Engineer: The target is a DUF6809 family protein from Dysosmobacter sp.: MNDAFLTQLFYLALDATKPPADPRIQAAQQELQELERKWTQTMGPRFVERYQAAEYRANSWQEEAAFLQGLRWGVHLMLSALPYGSSSDTSAP

The starting binder is a nanobody, numbered sequentially along its chain: DVQLVESGGGLVQPGGSLRLSCAYSGSISYLDKVDWYRQAPGKERELVAGIRRRFFGLADSTNYADSVKGRFTISRDSAKNTVYLQMNSLKPEDTAVYYCNALLRTSYDIGDYWGQGTQVTVSS

Modelled complex:
Amino acid sequence: MNDAFLTQLFYLALDATKPPADPRIQAAQQELQELERKWTQTMGPRFVERYQAAEYRANSWQEEAAFLQGLRWGVHLMLSALPYGSSSDTSAP
Amino acid sequence: DVQLVESGGGLVQPGGSLRLSCAYSGSISYLDKVDWYRQAPGKERELVAGIRRRFFGLADSTNYADSVKGRFTISRDSAKNTVYLQMNSLKPEDTAVYYCNALLRTSYDIGDYWGQGTQVTVSS
């Protein structure tokens, strides 16, 4: 399985993901939007763009990496939970 | 390989509308951070609008220059890997070459990509 396929799987999952209904997350998003408006008004859109570019360069890959790590752990957990597919069972006789 | 390609520019009368598109067809999956700039003759390039995908599953962040707020709308279509700039109530002052700029993660680095530009002319 190549990395291009896994990246495509990540973006498909991203597109299918609905916003969480958690009121704490929703309130934090509203506050973030309010601060972004104030920040753009105070510092100008060029400053905000520079910050967002720096933030993206620092963090852009972590979202995909976390998704892939979760996927790998899920597969690993499933393989460990197989009741009869264990090689130790077949080697005992 | 294909880079960012702007389209949708043209000649329009004052009060008219245009929709610009910024598409990327390379091996990078999605347009996560895109900004529209414009440059009128003899003037410096200025930021018009920006869109940034927020963390997994959250709504996009958008921002606008004061001169276009309420008239222009930036949006993203992830399925088409395209960002749009809907420009309504156009004024002669909006006449410029419009450029899209994207920050995209490649296999080895984060690339800063610019389109070639598309001319928007608003004339009476």

Analyst: All structures and outcomes here are computed, so they are plausible but experimentally unverified.

Engineer: The first trial is R53→M in the binder's CDR2, where the arginine forms a salt bridge with target E63. I only have budget for mutations predicted to improve binding. Does this qualify?

Analyst: It doesn't; predicted binding falls sharply, and no reliable pose emerges. Methionine is long but uncharged, so losing the salt bridge is the likely cause.

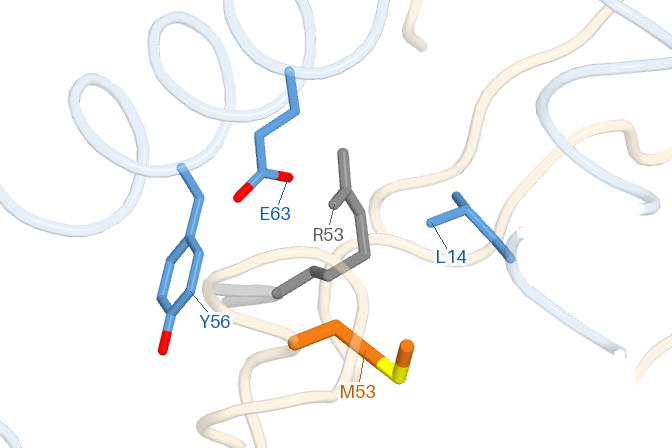
R53→M near target L14, Y56 and E63, with the old side chain gray, the new one orange and target residues blue. In every panel, a dashed line is a polar contact in that particular model; the text counts only contacts that most of the models share.

Engineer: Next come R53→F, F56→L and G57→D, all in CDR2. Besides R53's bridge, F56 rests on target L14 and T17 and hydrogen-bonds to E63 through its backbone, while G57 grazes target T17 and P19. Is predicted affinity gained or lost?

Analyst: Much is lost, and the pose becomes uncertain. Removing R53's charge may be enough, but the mutations can't be separated.

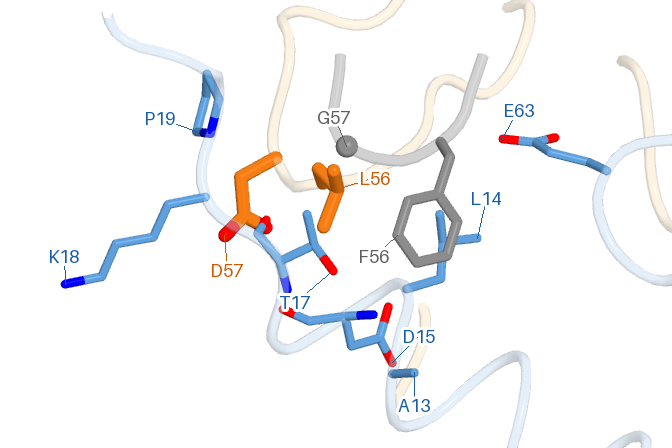
F56→L and G57→D, overlaid on the earlier pose, near target L14, T17, P19 and E63.

Engineer: In CDR1, K33 pairs with target E49 and lies against Q52 and A53. With K33→T, would the modelled binder hold more firmly?

Analyst: No, less firmly, and without a dependable pose. Threonine probably lacks both the reach and the charge to engage E49.

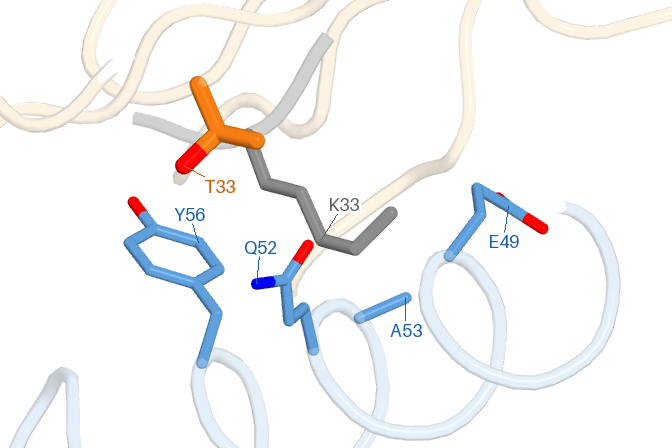
K33→T beside target E49, Q52, A53 and Y56.

Engineer: Is F56→Y, at the binder's contact with target L14 and T17, expected to enhance or reduce affinity?

Analyst: Neither, so the baseline stays. Tyrosine keeps those contacts and the backbone bond to E63, and binder R52 now touches target Y56. The ring seems to do the same job, with no evident benefit from its hydroxyl.

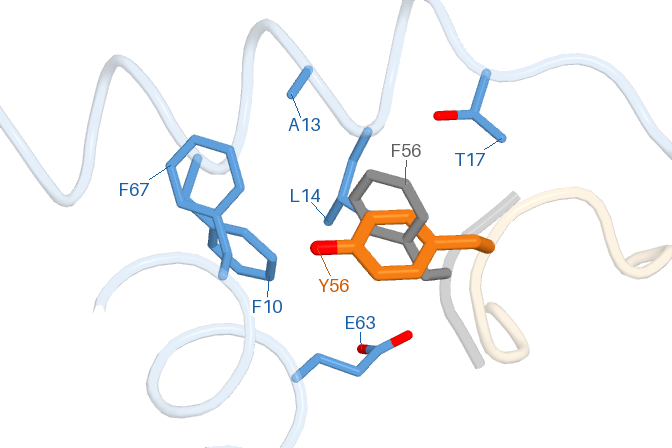
F56→Y with target F10, L14, T17, E63 and F67.

Engineer: K33→G removes the side chain that reaches target E49. Tighter or looser in the prediction?

Analyst: Looser, with no trustworthy pose. As with threonine, the missing charge and packing are the likely reasons.

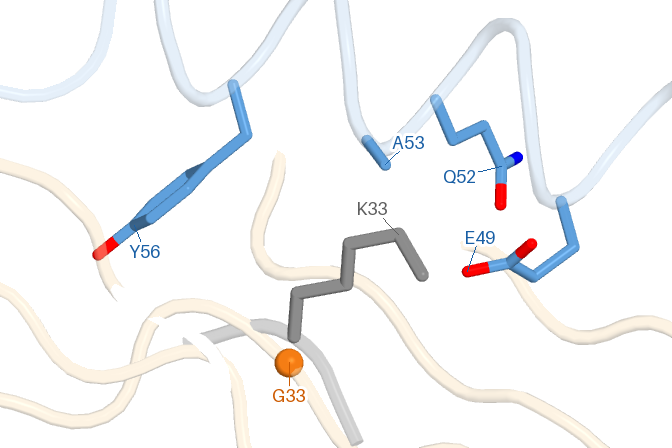
K33→G, overlaid on the earlier pose, near target E49, Q52, A53 and Y56.

Engineer: Take R53→K, F55→L and I110→L together. R53 and F55 both meet target E63. I110, in CDR3, sits against target Y56 and R57, with a backbone hydrogen bond to the latter. Does predicted binding justify the budget?

Analyst: No, it drops steeply, and the model can't place the binder reliably. Each swap preserves charge or hydrophobicity, so shape may matter, though I can't say where.

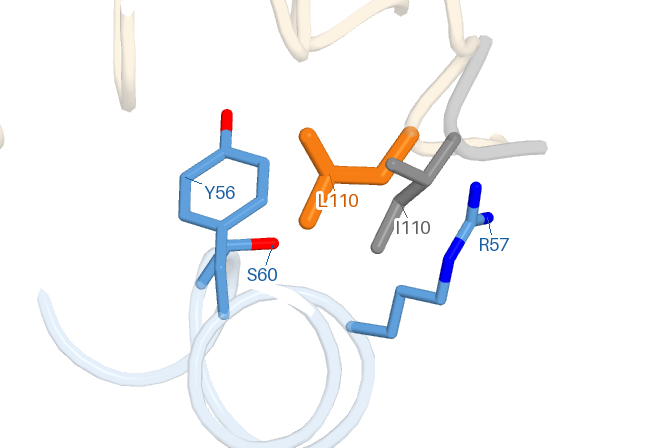
I110→L, overlaid on the earlier pose, near target Y56, R57 and S60.

Engineer: R53→Y alone puts an aromatic ring in place of the bridge to target E63. Does it gain or lose predicted affinity?

Analyst: It loses a great deal, leaving no convincing pose. Tyrosine can donate a hydrogen bond, but that apparently can't replace arginine's charged tip.

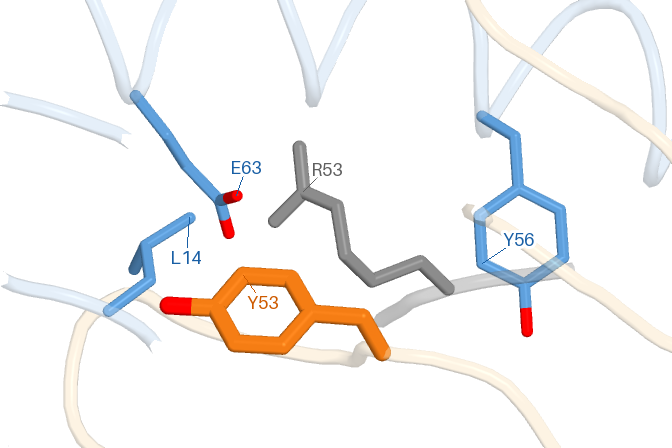
R53→Y beside target L14, Y56 and E63.

Engineer: G57 has only glancing contact with target T17 and P19. Would G57→S give a firmer modelled hold?

Analyst: No, a weaker one. Serine just brushes target P20. Binder R52 gains a salt bridge to target E36, and R53 gains one to D15 plus packing on Y11, so the contacts don't explain the loss.

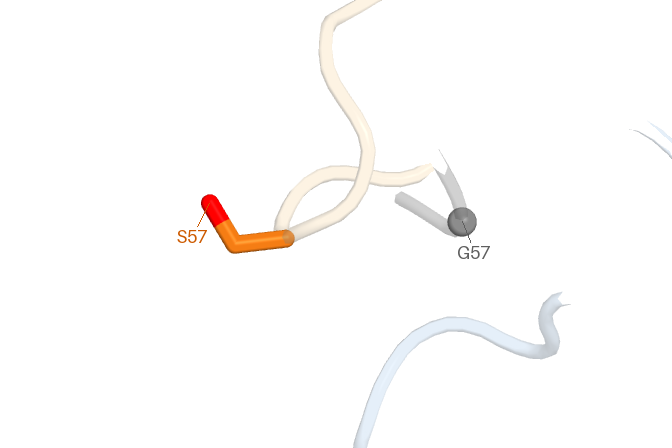
G57→S, with the old binder overlaid on the new pose and no target residue close enough to draw.

Engineer: Now K33→R, R105→K and I110→T. K33 pairs with target E49, and I110 covers target Y56 and R57. R105, in CDR3, bridges to target E64, leans on W61 and bonds to Y56 through its backbone. Expected to be enhancing or reducing?

Analyst: Strongly reducing, with the pose unresolved. Both charges survive, so altered geometry or threonine's smaller hydrophobic surface could be responsible.

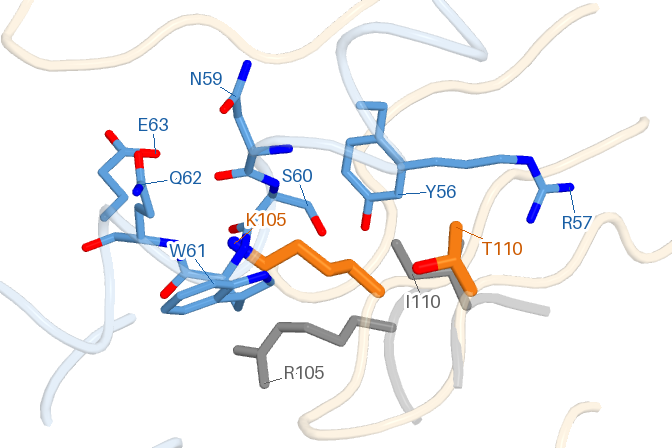
R105→K and I110→T, overlaid on the earlier pose, near target Y56, R57, S60 and W61.

Engineer: I110→P changes the residue whose backbone bonds to target R57. Tighter or looser predicted binding?

Analyst: Much looser, with no credible pose. Proline has no backbone NH and restricts the loop, which could disrupt both that bond and the packing.

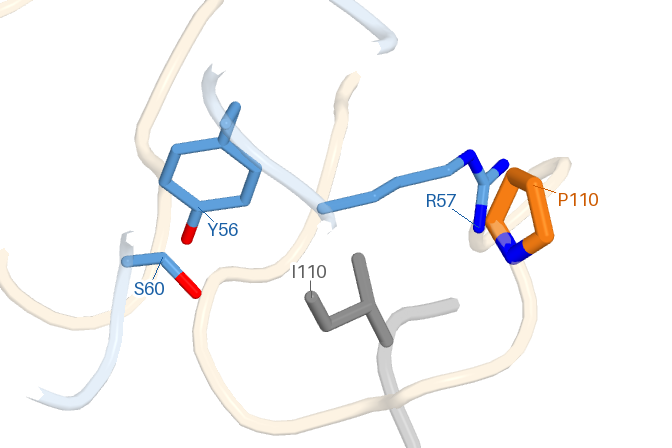
I110→P, overlaid on the earlier pose, near target Y56, R57 and S60.

Engineer: G57→I adds bulk where the binder skims target T17 and P19. Does it qualify as a predicted improvement?

Analyst: It doesn't; modelled binding is flat, and the baseline stands. Isoleucine meets target Q29. Binder Y30, R52 and R53 pick up target T7, E36 and Y11 respectively, but F56 leaves target L14. The gains and loss may cancel.

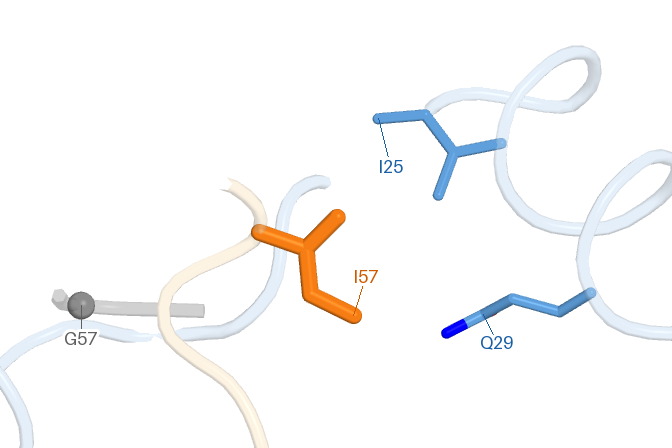
G57→I near target I25 and Q29, with the old binder overlaid on the new pose.

Engineer: In CDR3, D112 makes only marginal contact with target R57. Does D112→Y gain or lose predicted affinity?

Analyst: It gains, and becomes the baseline. Tyrosine lies against target E49 and A53 and hydrogen-bonds to E49's backbone. Replacing a nearly idle acid with a ring that covers this helix probably helps. Contacts also shift elsewhere: binder R52 gains target E36, for example, while D32 loses its bond to target Y11.

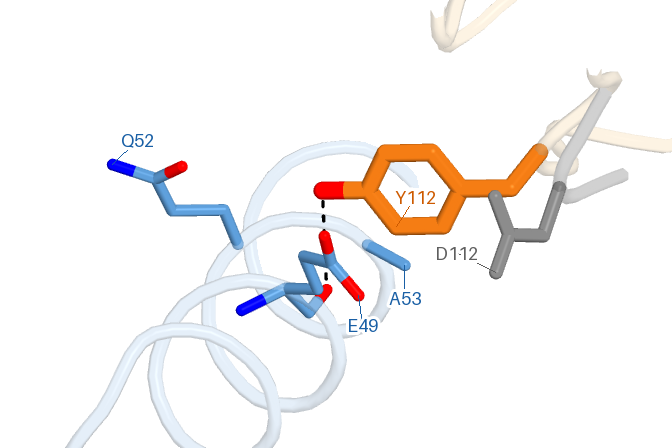
D112→Y near target E49, Q52 and A53, with the old binder overlaid on the new pose.

Engineer: On that baseline, try F56→D, R105→S and Y112→R. F56 now nestles among target F10, A13, L14, T17, E63 and F67. R105 engages target Y11, S60, W61 and E64, and Y112 covers E49 and A53. Would the predicted hold be firmer?

Analyst: No, far weaker, with no settled pose. An acid in a largely hydrophobic patch and a lost salt bridge are both plausible causes, and a ring disappears at 112 too.

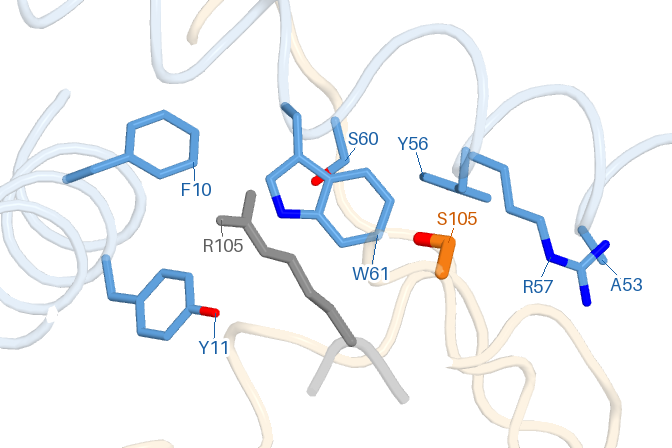
R105→S, overlaid on the earlier pose, near target Y11, Y56, S60 and W61.

Engineer: What about R53→T, F56→R and R105→L? R53 currently contacts target L14, Y56, S60 and E63, while F56 and R105 sit as just described. Is the expected effect enhancing or reducing?

Analyst: Heavily reducing, and the placement is unreliable. The bridges to E63 and E64 can no longer form as before, and a charge replaces a packed ring. Any of these could contribute.

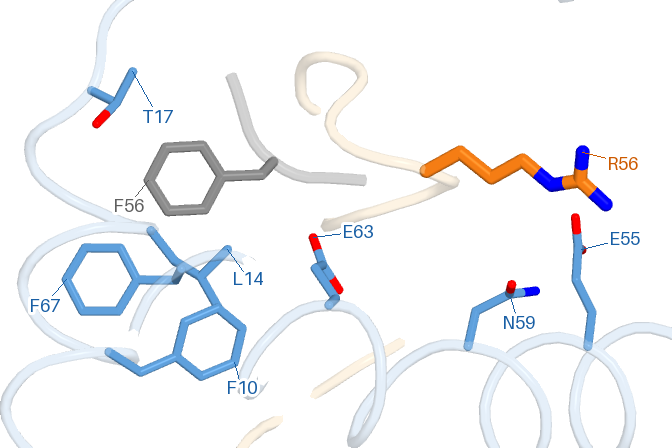
F56→R, overlaid on the earlier pose, near target F10, L14, T17, E63 and F67.

Engineer: Next are R52→Y, F56→W and Y108→N. R52, in CDR2, bridges to target E36 and hydrogen-bonds to Y56. F56 occupies the patch around target L14, and Y108, in CDR3, grazes target W61. Tighter or looser in the model?

Analyst: Tighter, and all three carry forward. Y52 lies along target Q52, E55 and Y56, hydrogen-bonding to E55. W56 spans target L14, T17, K18 and P19, bonds to T17's backbone and keeps its own backbone bond to E63. N108 remains peripheral, while binder Y30 and R53 lose target L14. The new rings plausibly help by combining packing with hydrogen bonds, but no mutation is isolated.

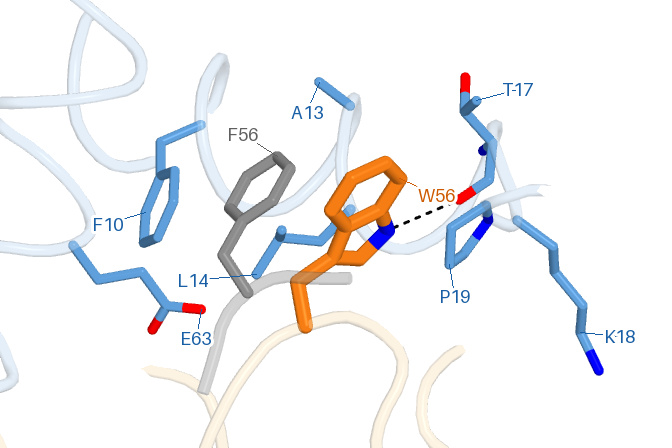
F56→W with target L14, T17, K18, P19 and E63.

Engineer: R105 now hydrogen-bonds to target S60, rests on W61 and pairs with E64. Does R105→Q earn its budget on predicted binding?

Analyst: It doesn't; binding is predicted to fall a long way, with no clear pose. Glutamine can hydrogen-bond but is shorter and neutral, suggesting that arginine's reach and charge matter.

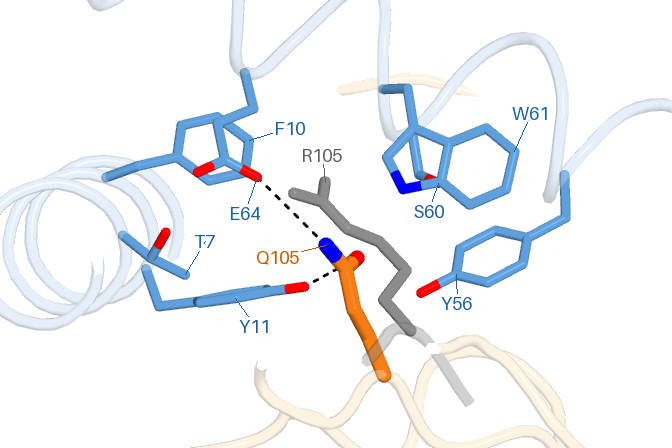
R105→Q near target Y11, S60, W61 and E64.

Engineer: In CDR1, Y30 lies against target Y11 and D15 and hydrogen-bonds to D15. Does Y30→H gain or lose predicted affinity?

Analyst: It gains, and joins the baseline. Histidine keeps the Y11 packing and the bond to D15. The smaller ring may fit better, but no new contact explains the improvement.

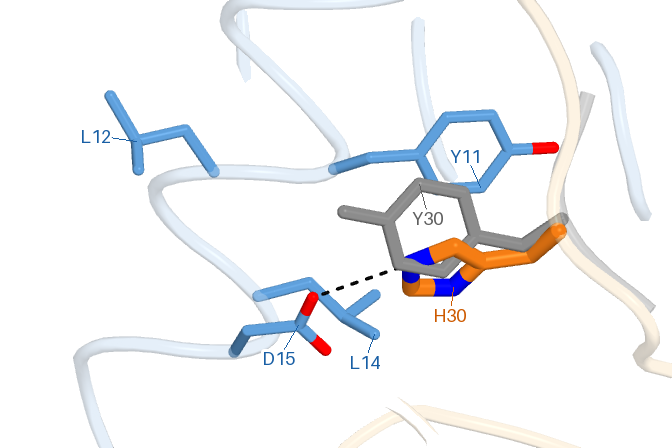
Y30→H beside target Y11, L12, L14 and D15.

Engineer: Consider F55→W, G57→S and Y112→F. F55 rests on target E63, G57 skims target P19 and Q29, and Y112 packs against and hydrogen-bonds to target E49. Would the modelled grip be firmer?

Analyst: No, much weaker. W55 adds target F10 and L14, and S57 bonds to Q29. But F112 trades E49 for A53, binder R53 loses its bridge to E63, and W56 stops packing against T17. Those losses probably outweigh the additions, though no single mutation can be blamed.

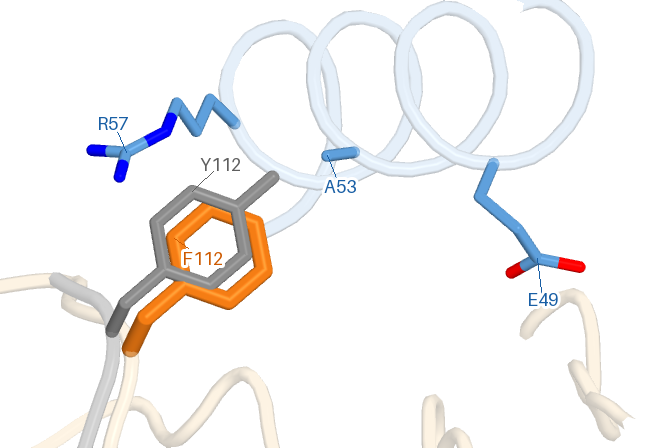
Y112→F near target E49, A53 and R57.

Engineer: L58, in CDR2, sits against target Q29. Is L58→Q expected to enhance or reduce affinity?

Analyst: To reduce it. Glutamine keeps the contact and adds a hydrogen bond to Q29, while binder F55 and N63 gain packing on target N59 and T40 respectively. However, R53 again loses E63, which may cost more than these contacts return.

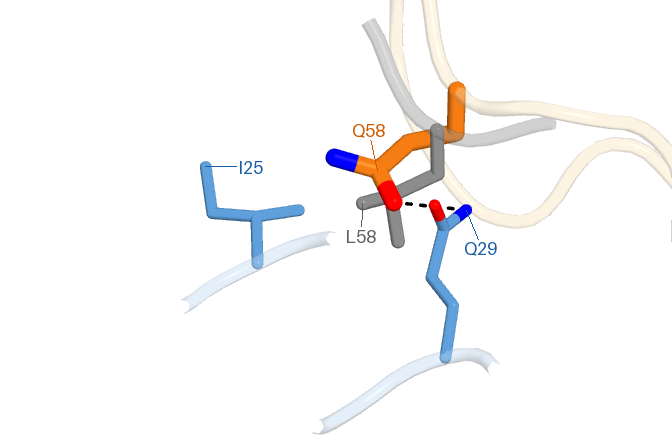
L58→Q beside target I25 and Q29.

Engineer: Which design comes out best overall?

Analyst: The one carrying Y30→H, R52→Y, F56→W, Y108→N and D112→Y. It is predicted to bind far better than the start, with moderate confidence in its interface: DVQLVESGGGLVQPGGSLRLSCAYSGSISHLDKVDWYRQAPGKERELVAGIYRRFWGLADSTNYADSVKGRFTISRDSAKNTVYLQMNSLKPEDTAVYYCNALLRTSNDIGYYWGQGTQVTVSS

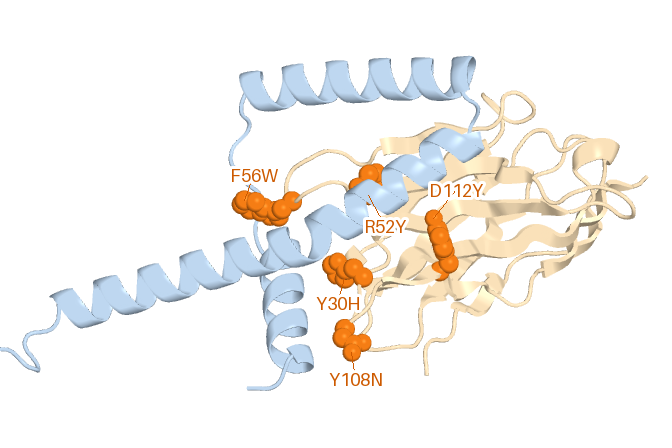
The final complex, with the target pale blue, the binder pale orange and side chains that differ from the start as orange spheres.

Engineer: What does this target want from a binder?

Analyst: The predictions favor long, positive side chains facing its glutamates: binder K33 at target E49, R53 at E63 and R105 at E64. Binder R54 also pairs with target E36 and E55, though it is never varied.

Around those, they favor rings that both pack and hydrogen-bond: binder H30 at target Y11 and D15, and Y112 at E49. Binder Y52 near target E55 and W56 along target L14 to P19 fit that pattern, although their support comes from a combined trial. They also favor keeping binder I110 against target Y56 and R57, and L58 against Q29.

They argue against neutralizing binder positions 33, 53 or 105, against proline at 110 and serine at 57, and, less certainly, against charge at 56. Extra CDR2 contacts look like a poor trade when they cost R53 its bridge to target E63.